The binder covers a largely helical surface of its target, UPF0102 protein AN396_10760 from an unclassified Candidatus Epulonipiscium. The binder is an antibody Fv, with heavy (HC) and light (LC) chains each numbered sequentially. Every structure here, and every gain, loss or tie, is a computational estimate rather than a measurement.

Target: MQERKTSVEIGKYYEDVAAQFLIDKGYTILKRNYRKKYEGEIDIICQRDDNIVFVEVKYRKSVRYGFPREFITYKKQNRIITVSKYYMMEEYNYDAVYTYDVIEICNDNINHIENAFFGG

Starting design: VH: QVQLQQSGSELVRPGASVKLSCKASGYDFTKYEIHWVKQRPGQGLEWIGTIITTLGKAYYDEKFKNKATLTVDTSSSTAFMQLSSLTSEDSAVYFCTRRPTYATRFNGFQYWGQGTLVTVSA VL: QAVVTQESALTTSPGETVTLTCRSSTGADIRDFLVNWVQEKPDHFFTGLIGDTSNRFPGVPARFSGSLIGHKAALTITGAQTEDESVYFCALIQDGLAVFGGGTKLTVL

A model of the two together, with the target as the first chain:
Amino acid sequence: MQERKTSVEIGKYYEDVAAQFLIDKGYTILKRNYRKKYEGEIDIICQRDDNIVFVEVKYRKSVRYGFPREFITYKKQNRIITVSKYYMMEEYNYDAVYTYDVIEICNDNINHIENAFFGG
Amino acid sequence: QVQLQQSGSELVRPGASVKLSCKASGYDFTKYEIHWVKQRPGQGLEWIGTIITTLGKAYYDEKFKNKATLTVDTSSSTAFMQLSSLTSEDSAVYFCTRRPTYATRFNGFQYWGQGTLVTVSA
Amino acid sequence: QAVVTQESALTTSPGETVTLTCRSSTGADIRDFLVNWVQEKPDHFFTGLIGDTSNRFPGVPARFSGSLIGHKAALTITGAQTEDESVYFCALIQDGLAVFGGGTKLTVL
Repeated sequence: MQERKTSVEIGKYYEDVAAQFLIDKGYTILKRNYRKKYEGEIDIICQRDDNIVFVEVKYRKSVRYGFPREFITYKKQNRIITVSKYYMMEEYNYDAVYTYDVIEICNDNINHIENAFFGG
Repeated sequence: QVQLQQSGSELVRPGASVKLSCKASGYDFTKYEIHWVKQRPGQGLEWIGTIITTLGKAYYDEKFKNKATLTVDTSSSTAFMQLSSLTSEDSAVYFCTRRPTYATRFNGFQYWGQGTLVTVSA
Repeated sequence: QAVVTQESALTTSPGETVTLTCRSSTGADIRDFLVNWVQEKPDHFFTGLIGDTSNRFPGVPARFSGSLIGHKAALTITGAQTEDESVYFCALIQDGLAVFGGGTKLTVL
């Protein structure tokens, strides 16, 4: 039987690594893989102090060029922003400060990019 | 000091199941993955799988997906591996070892348990 | 299935420098892995020597070093000692998965 790890399985592992990293950094995980049908999905929703953080997890394999391209397309940003607004409405978080963060992982090295983009 | 203390030897019959334990001490159990490794006599090492201890999420080598089940009890800092449907090919020494979940520190398999011998005898 | 290849056996003498190698037989770039080196002493006593390709674990003698040489990972023992007679395994780690080599039996005469 040929060894195979699908992109879904690899993604789940790195989301778990990111969740552990956030917990170690003092965040509380509020929700994982929060999805709105036809709108999209947010990988991790967490909180530290009174700041709600919507986190996108990215991973990359290459160490050849060492120069990350860490931005998320405007299309992906808009989907994350839309889904986050559904979350805030459903959880009644009217007074929360919130940010959109990216966690980038390469060979277990983590780059946490706080306030990677803005939604409003 | 870091220590991984494994459960004692097992003599079991074909078709049975066995549950091995690995008790950690001397460090924060929740900051490390626990990995399990098989060594048959005269053979090298086979990696079985890993478990992220804080989350209880396990990942396996394809050969062991239907053989091994990894779990943890964080309150006792103990990892477990259940081996099911045992055959003579499962006779081996089984080790636990730890690795940091991510590389903010020195990353690798520094500390190992002493091993648990499993003998499957008809 | 990924396969990791190591020399099956090497012989050296006290005071000599010996290099053990480790590569992926699937053609994967060794730079995309975290490379570990582990020593097995008699009676199944395992301990880590090198993590993250070149980083010596605390307490490991300075004569052990890890590096990359071309498409291989290498464990170099500079000034080998009789107690270095052991079996040495490398492991390639990627995406939470690890694969061990078959081990190199080092004899020091």

The main feature of the site is a helical stretch near the target's N-terminus, presenting Y13, D16, Q20 and D24. Beside it lie a loop carrying N107 and D108 and a patch around R64. Each candidate is made from the best design so far, the parent, and compared with it.

## Candidate 1: HC I52→V

HC I52, in CDR-H2, rests against target Y13 and D16. With valine there, predicted binding is weaker. V52 only grazes Y13 and no longer reaches D16, although HC E33 gains some contact with Y13. The missing methyl group probably leaves this part of the interface underfilled, and isoleucine stays.

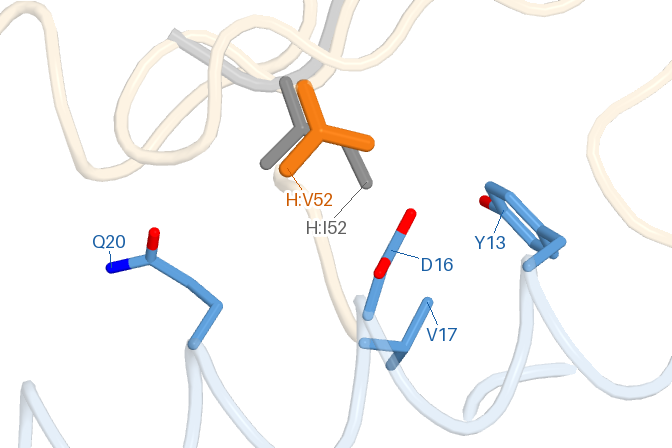
HC I52→V near target Y13, D16, V17 and Q20, with the old side chain in gray, the new one in orange and target residues in blue. Here and below, any dashes link polar atoms that lie close in one sampled model; only those that persist from model to model count as bonds in the text.

## Candidate 2: HC L55→Y

In the same loop, HC L55 lies against target D16. The tyrosine variant is expected to be a weaker binder and is dropped. Its ring leaves D16 for target A19 and I23. Those hydrophobic contacts look reasonable, so the loss has no obvious explanation, unless covering D16 is worth more.

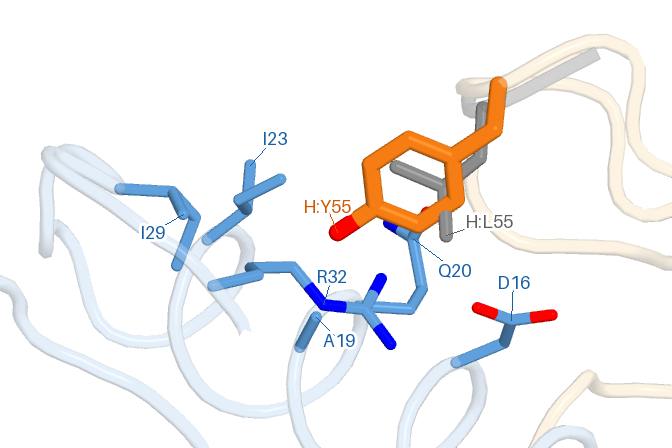
HC L55→Y with target D16, A19, Q20, I23, I29 and R32.

## Candidate 3: HC R99→H

HC R99, at the base of CDR-H3, hydrogen-bonds to target Y13 and forms a salt bridge with target D108, linking helix and loop. Histidine is predicted to destabilize the complex. It makes only glancing contact with D108, and HC I52 also loses its hold on Y13. Shorter and mostly uncharged, histidine seems unable to span the two sites, so the parent keeps arginine.

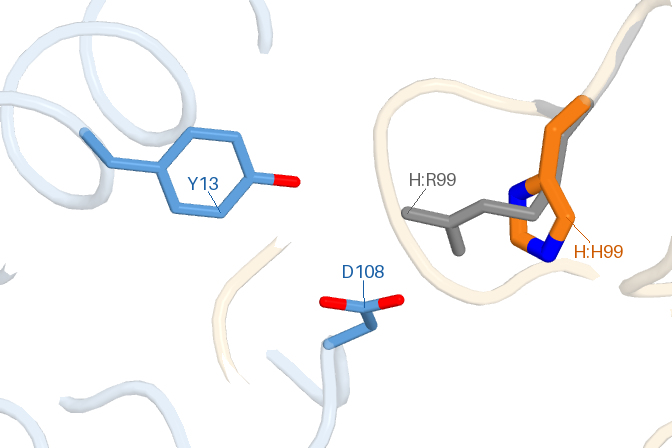
HC R99→H with target Y13 and D108.

## Candidate 4: LC G96→M + L97→F

These positions are neighbors in CDR-L3, where G96 just brushes target Y13 and L97 contacts target K5. Together the mutations are expected to enhance affinity, and both enter the parent.

M96 settles against target E9, I10 and Y13, while F97 finds no consistent partner in this model. HC E33 also gains packing with Y13, and HC Y59 with E9. A flexible, nonpolar side chain filling the space left by glycine is a plausible explanation, but neither mutation is tested alone.

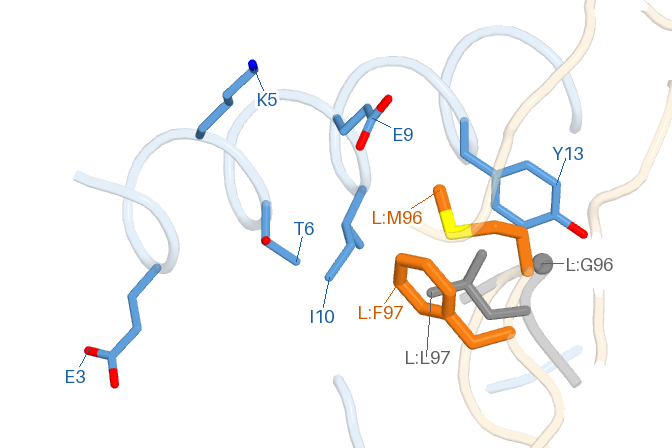
LC G96→M + L97→F with target E3, K5, T6, E9, I10 and Y13.

## Candidate 5: LC D32→W

In the new parent, LC D32 of CDR-L1 forms a salt bridge with target R64 and both hydrogen-bonds to and leans on target Y65. Predicted binding is much weaker with tryptophan, and the mutation is discarded. The Fv can no longer be placed reliably, so there are no new contacts to read. Losing the charge and forcing a large indole into a polar site could both contribute.

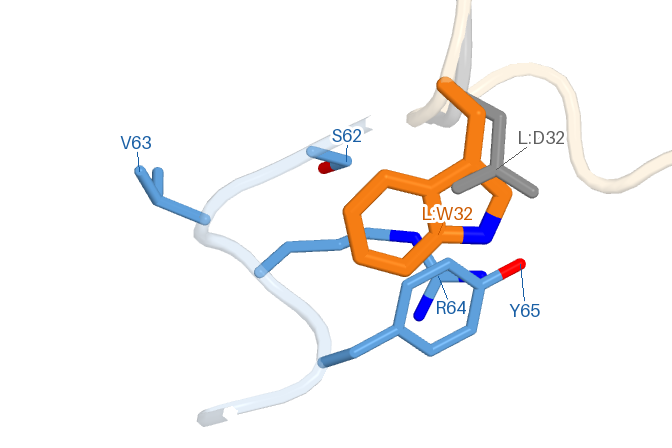
LC D32→W overlaid on the parent's pose, with target S62, V63, R64 and Y65.

## Candidate 6: HC Y59→K

HC Y59, in CDR-H2, lies against target E9 and Y13 and hydrogen-bonds to D16 and the backbone of K12 and Y13. Lysine is predicted to destabilize the complex severely, leaving the binding mode uncertain. Although a positive charge might suit the nearby acids, a flexible chain probably cannot replace a rigid ring that both packs and positions a hydroxyl against the helix. Tyrosine is retained.

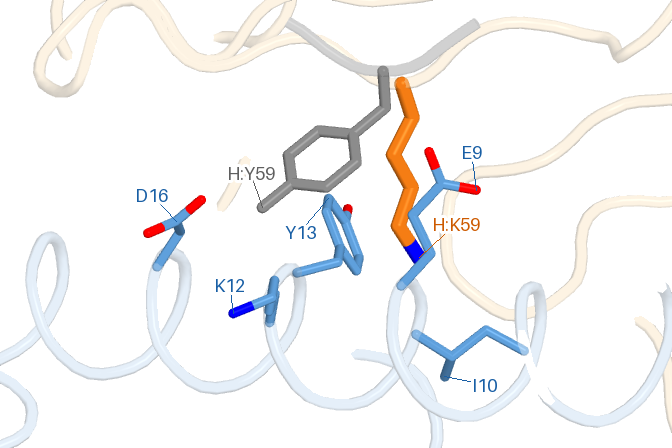
HC Y59→K overlaid on the parent's pose, with target E9, I10, K12, Y13 and D16.

## Candidate 7: LC R31→I

LC R31, in CDR-L1, touches target R64, bringing like charges close together. Isoleucine leaves predicted binding essentially unchanged. It still contacts R64, now without the repulsion, which may have cost little to begin with. The parent keeps R31.

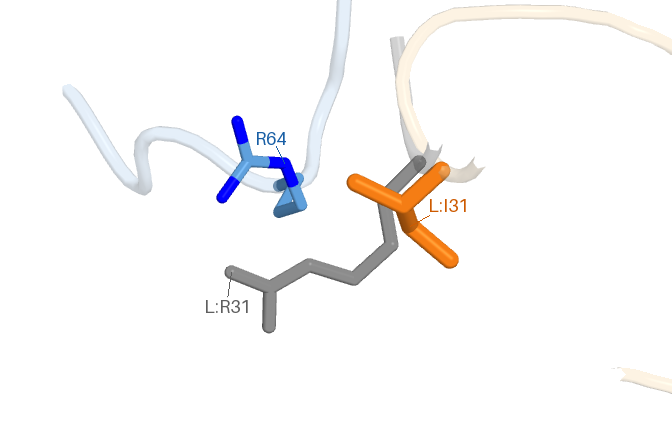
LC R31→I beside target R64.

## Candidate 8: HC Y59→F + N107→D

HC Y59 holds its network around target E9, K12, Y13 and D16, while HC N107, in CDR-H3, touches and hydrogen-bonds to target D108. This candidate is expected to be a far weaker binder, and neither mutation is kept. No dependable arrangement of the complex emerges. Phenylalanine lacks the hydrogen-bonding hydroxyl, and aspartate would put a negative charge beside target D108, so either or both could be responsible.

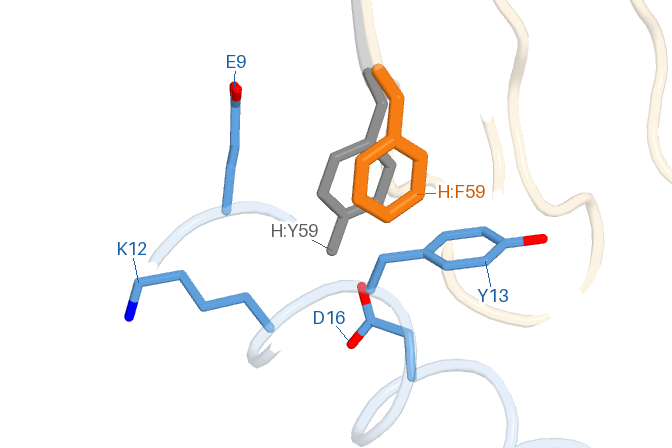
HC Y59→F overlaid on the parent's pose, with target E9, K12, Y13 and D16.

## Candidate 9: HC A103→V + LC D95→L

HC A103, in CDR-H3, sits against target D108, and their backbones are hydrogen-bonded. LC D95, in CDR-L3, contacts target I10 and Y14 and hydrogen-bonds to the latter. The pair is expected to reduce affinity sharply and is set aside. With the docking now uncertain, the cause can only be inferred: branched valine may crowd the close backbone approach, and leucine cannot hydrogen-bond to Y14. Their effects cannot be separated.

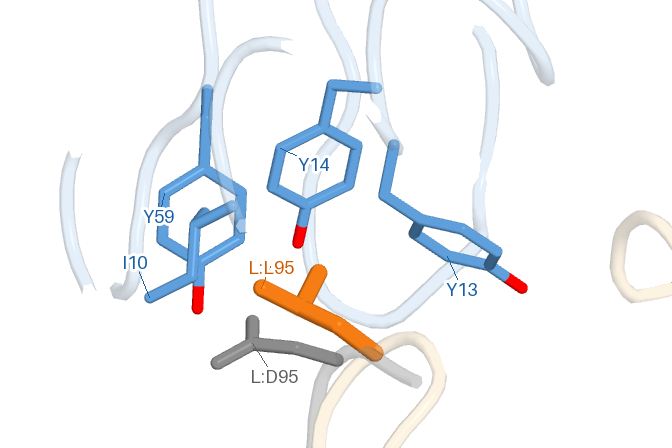
LC D95→L with target I10, Y13, Y14 and Y59.

## Candidate 10: HC Y59→L

This mutation puts an aliphatic side chain where tyrosine contacts target E9 and Y13 and bonds to D16 and the helix backbone. Predicted binding is far weaker, and the model gives no trustworthy placement. Taken with the lysine result, this suggests that neither charge nor hydrophobicity alone substitutes for the ring and its hydroxyl. The parent is unchanged.

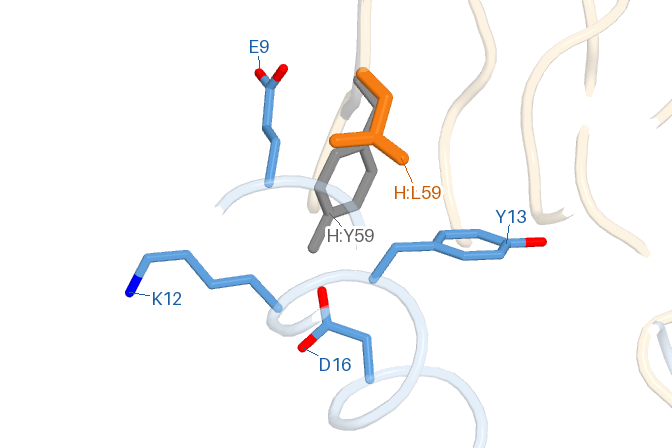
HC Y59→L overlaid on the parent's pose, with target E9, K12, Y13 and D16.

## Candidate 11: HC K57→S

HC K57, in CDR-H2, lies against target D16 without forming a salt bridge. Serine is predicted to stabilize the complex and is carried forward. Its hydroxyl hydrogen-bonds to D16. A short, well-placed donor probably serves this carboxylate better than a long, mobile lysine whose charge goes unpaired.

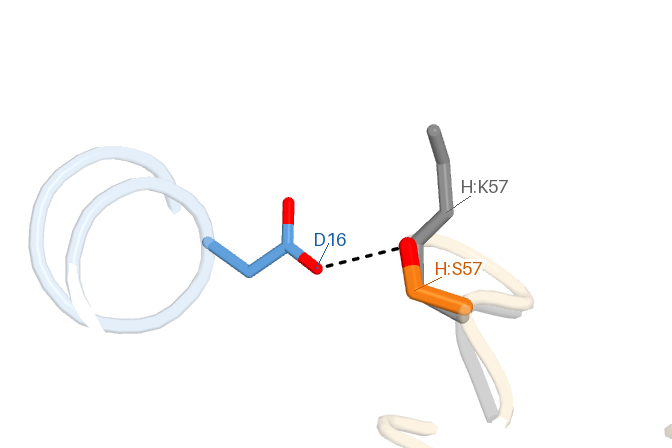
HC K57→S beside target D16.

## Candidate 12: HC T54→L

Nearby, HC T54 touches and hydrogen-bonds to target Q20. The leucine variant is expected to be a stronger binder and becomes the parent. L54 gives up the hydrogen bond but packs against both Q20 and I23. Covering that isoleucine likely outweighs the lost bond, especially as Q20 has other polar partners, including the HC T30 backbone.

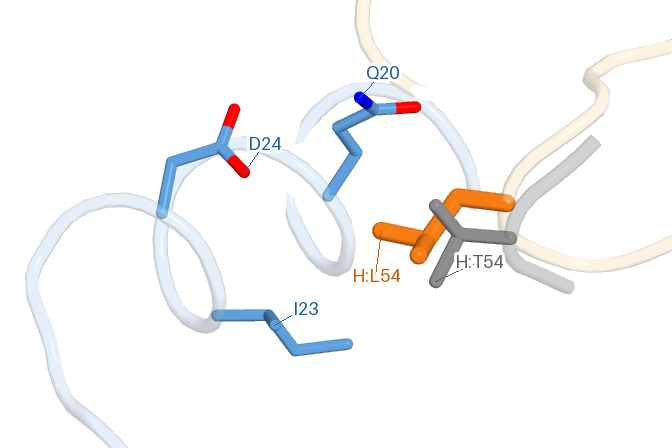
HC T54→L with target Q20, I23 and D24.

## Candidate 13: HC Y59→P + Y102→F

HC Y59 now packs against target K12 and Y13, hydrogen-bonding to their backbone and to K12 and D16. HC Y102, in CDR-H3, nestles among target Q20, F21, D24 and I110 and hydrogen-bonds to D24. Changing both is predicted to destabilize the complex greatly, so both tyrosines stay. The resulting model is too uncertain to interpret. Proline removes the Y59 network and may distort the backbone, which could account for the whole loss, so the value of the Y102 hydroxyl remains unknown.

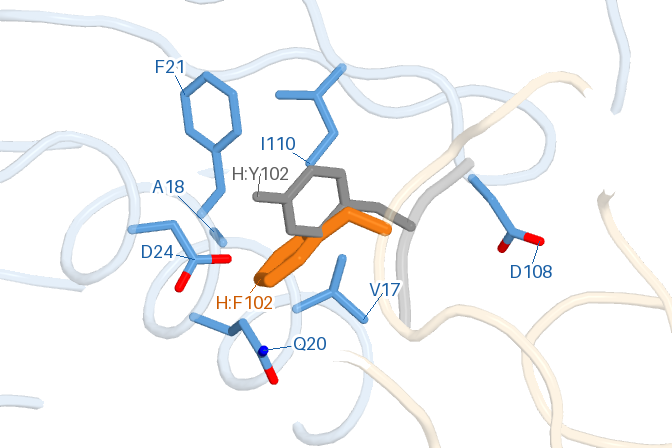
HC Y102→F overlaid on the parent's pose, with target V17, A18, Q20, F21, D24, D108 and I110.

## Candidate 14: HC T101→Y

HC T101, in CDR-H3, fits against target V17 and Q20 and hydrogen-bonds to Q20. Tyrosine is expected to reduce affinity substantially and is not adopted. It still touches Q20 but loses V17 and the hydrogen bond, and HC I52 parts from target D16. The ring is probably too large for this spot and disturbs the neighboring packing.

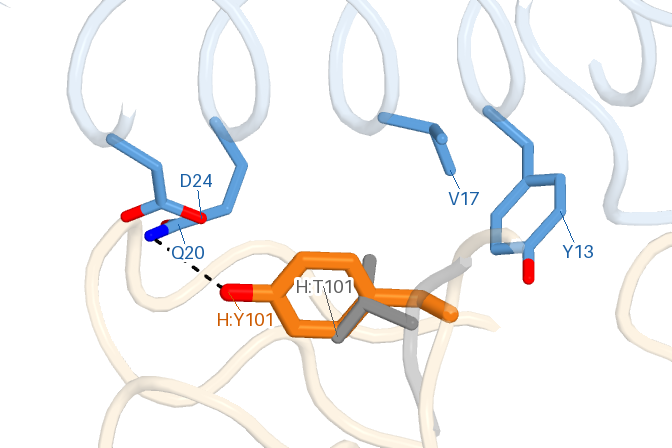
HC T101→Y with target Y13, V17, Q20 and D24.

## What the target wants

The best design is candidate 12, carrying HC T54→L + K57→S and LC G96→M + L97→F. Its predicted binding is much stronger than that of the starting design, and its interface is modelled with confidence. Here LC F97 does find partners, in target T6 and I10.

Final design: VH: QVQLQQSGSELVRPGASVKLSCKASGYDFTKYEIHWVKQRPGQGLEWIGTIITLLGSAYYDEKFKNKATLTVDTSSSTAFMQLSSLTSEDSAVYFCTRRPTYATRFNGFQYWGQGTLVTVSA VL: QAVVTQESALTTSPGETVTLTCRSSTGADIRDFLVNWVQEKPDHFFTGLIGDTSNRFPGVPARFSGSLIGHKAALTITGAQTEDESVYFCALIQDMFAVFGGGTKLTVL

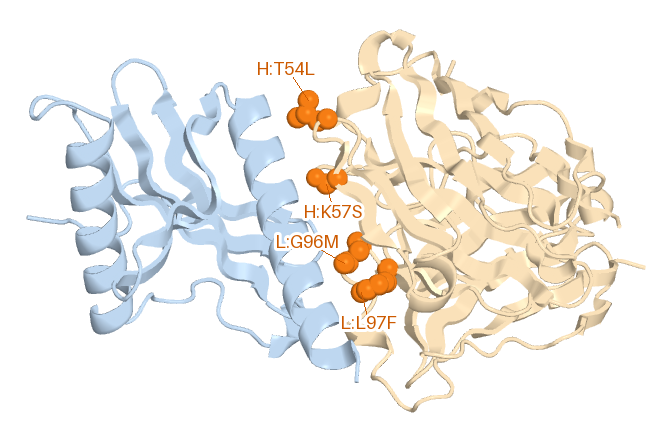
The whole final complex, with the target in pale blue, the binder in pale orange and side chains that differ from the start as orange spheres.

The predictions favor a closely fitted grip around target Y13 and D16, with tyrosine at HC 59, isoleucine at HC 52, leucine at HC 55 and a small hydrogen-bond donor at HC 57. Arginine at HC 99 ties Y13 to target D108. Farther along the helix, compact threonine suits HC 101, and leucine at HC 54 covers target I23. At the other end, LC M96 and F97 are favored as a pair, adding nonpolar contact around target I10. Near target R64, aspartate is preferred to tryptophan at LC 32, while LC 31 accepts arginine or isoleucine.

The predictions argue against replacing HC Y59, shortening HC I52 or R99, and introducing large aromatics at HC 55, HC 101 or LC 32. HC Y102, A103 and N107 and LC D95 are also worth keeping, though the evidence is softer because each is changed only alongside another mutation.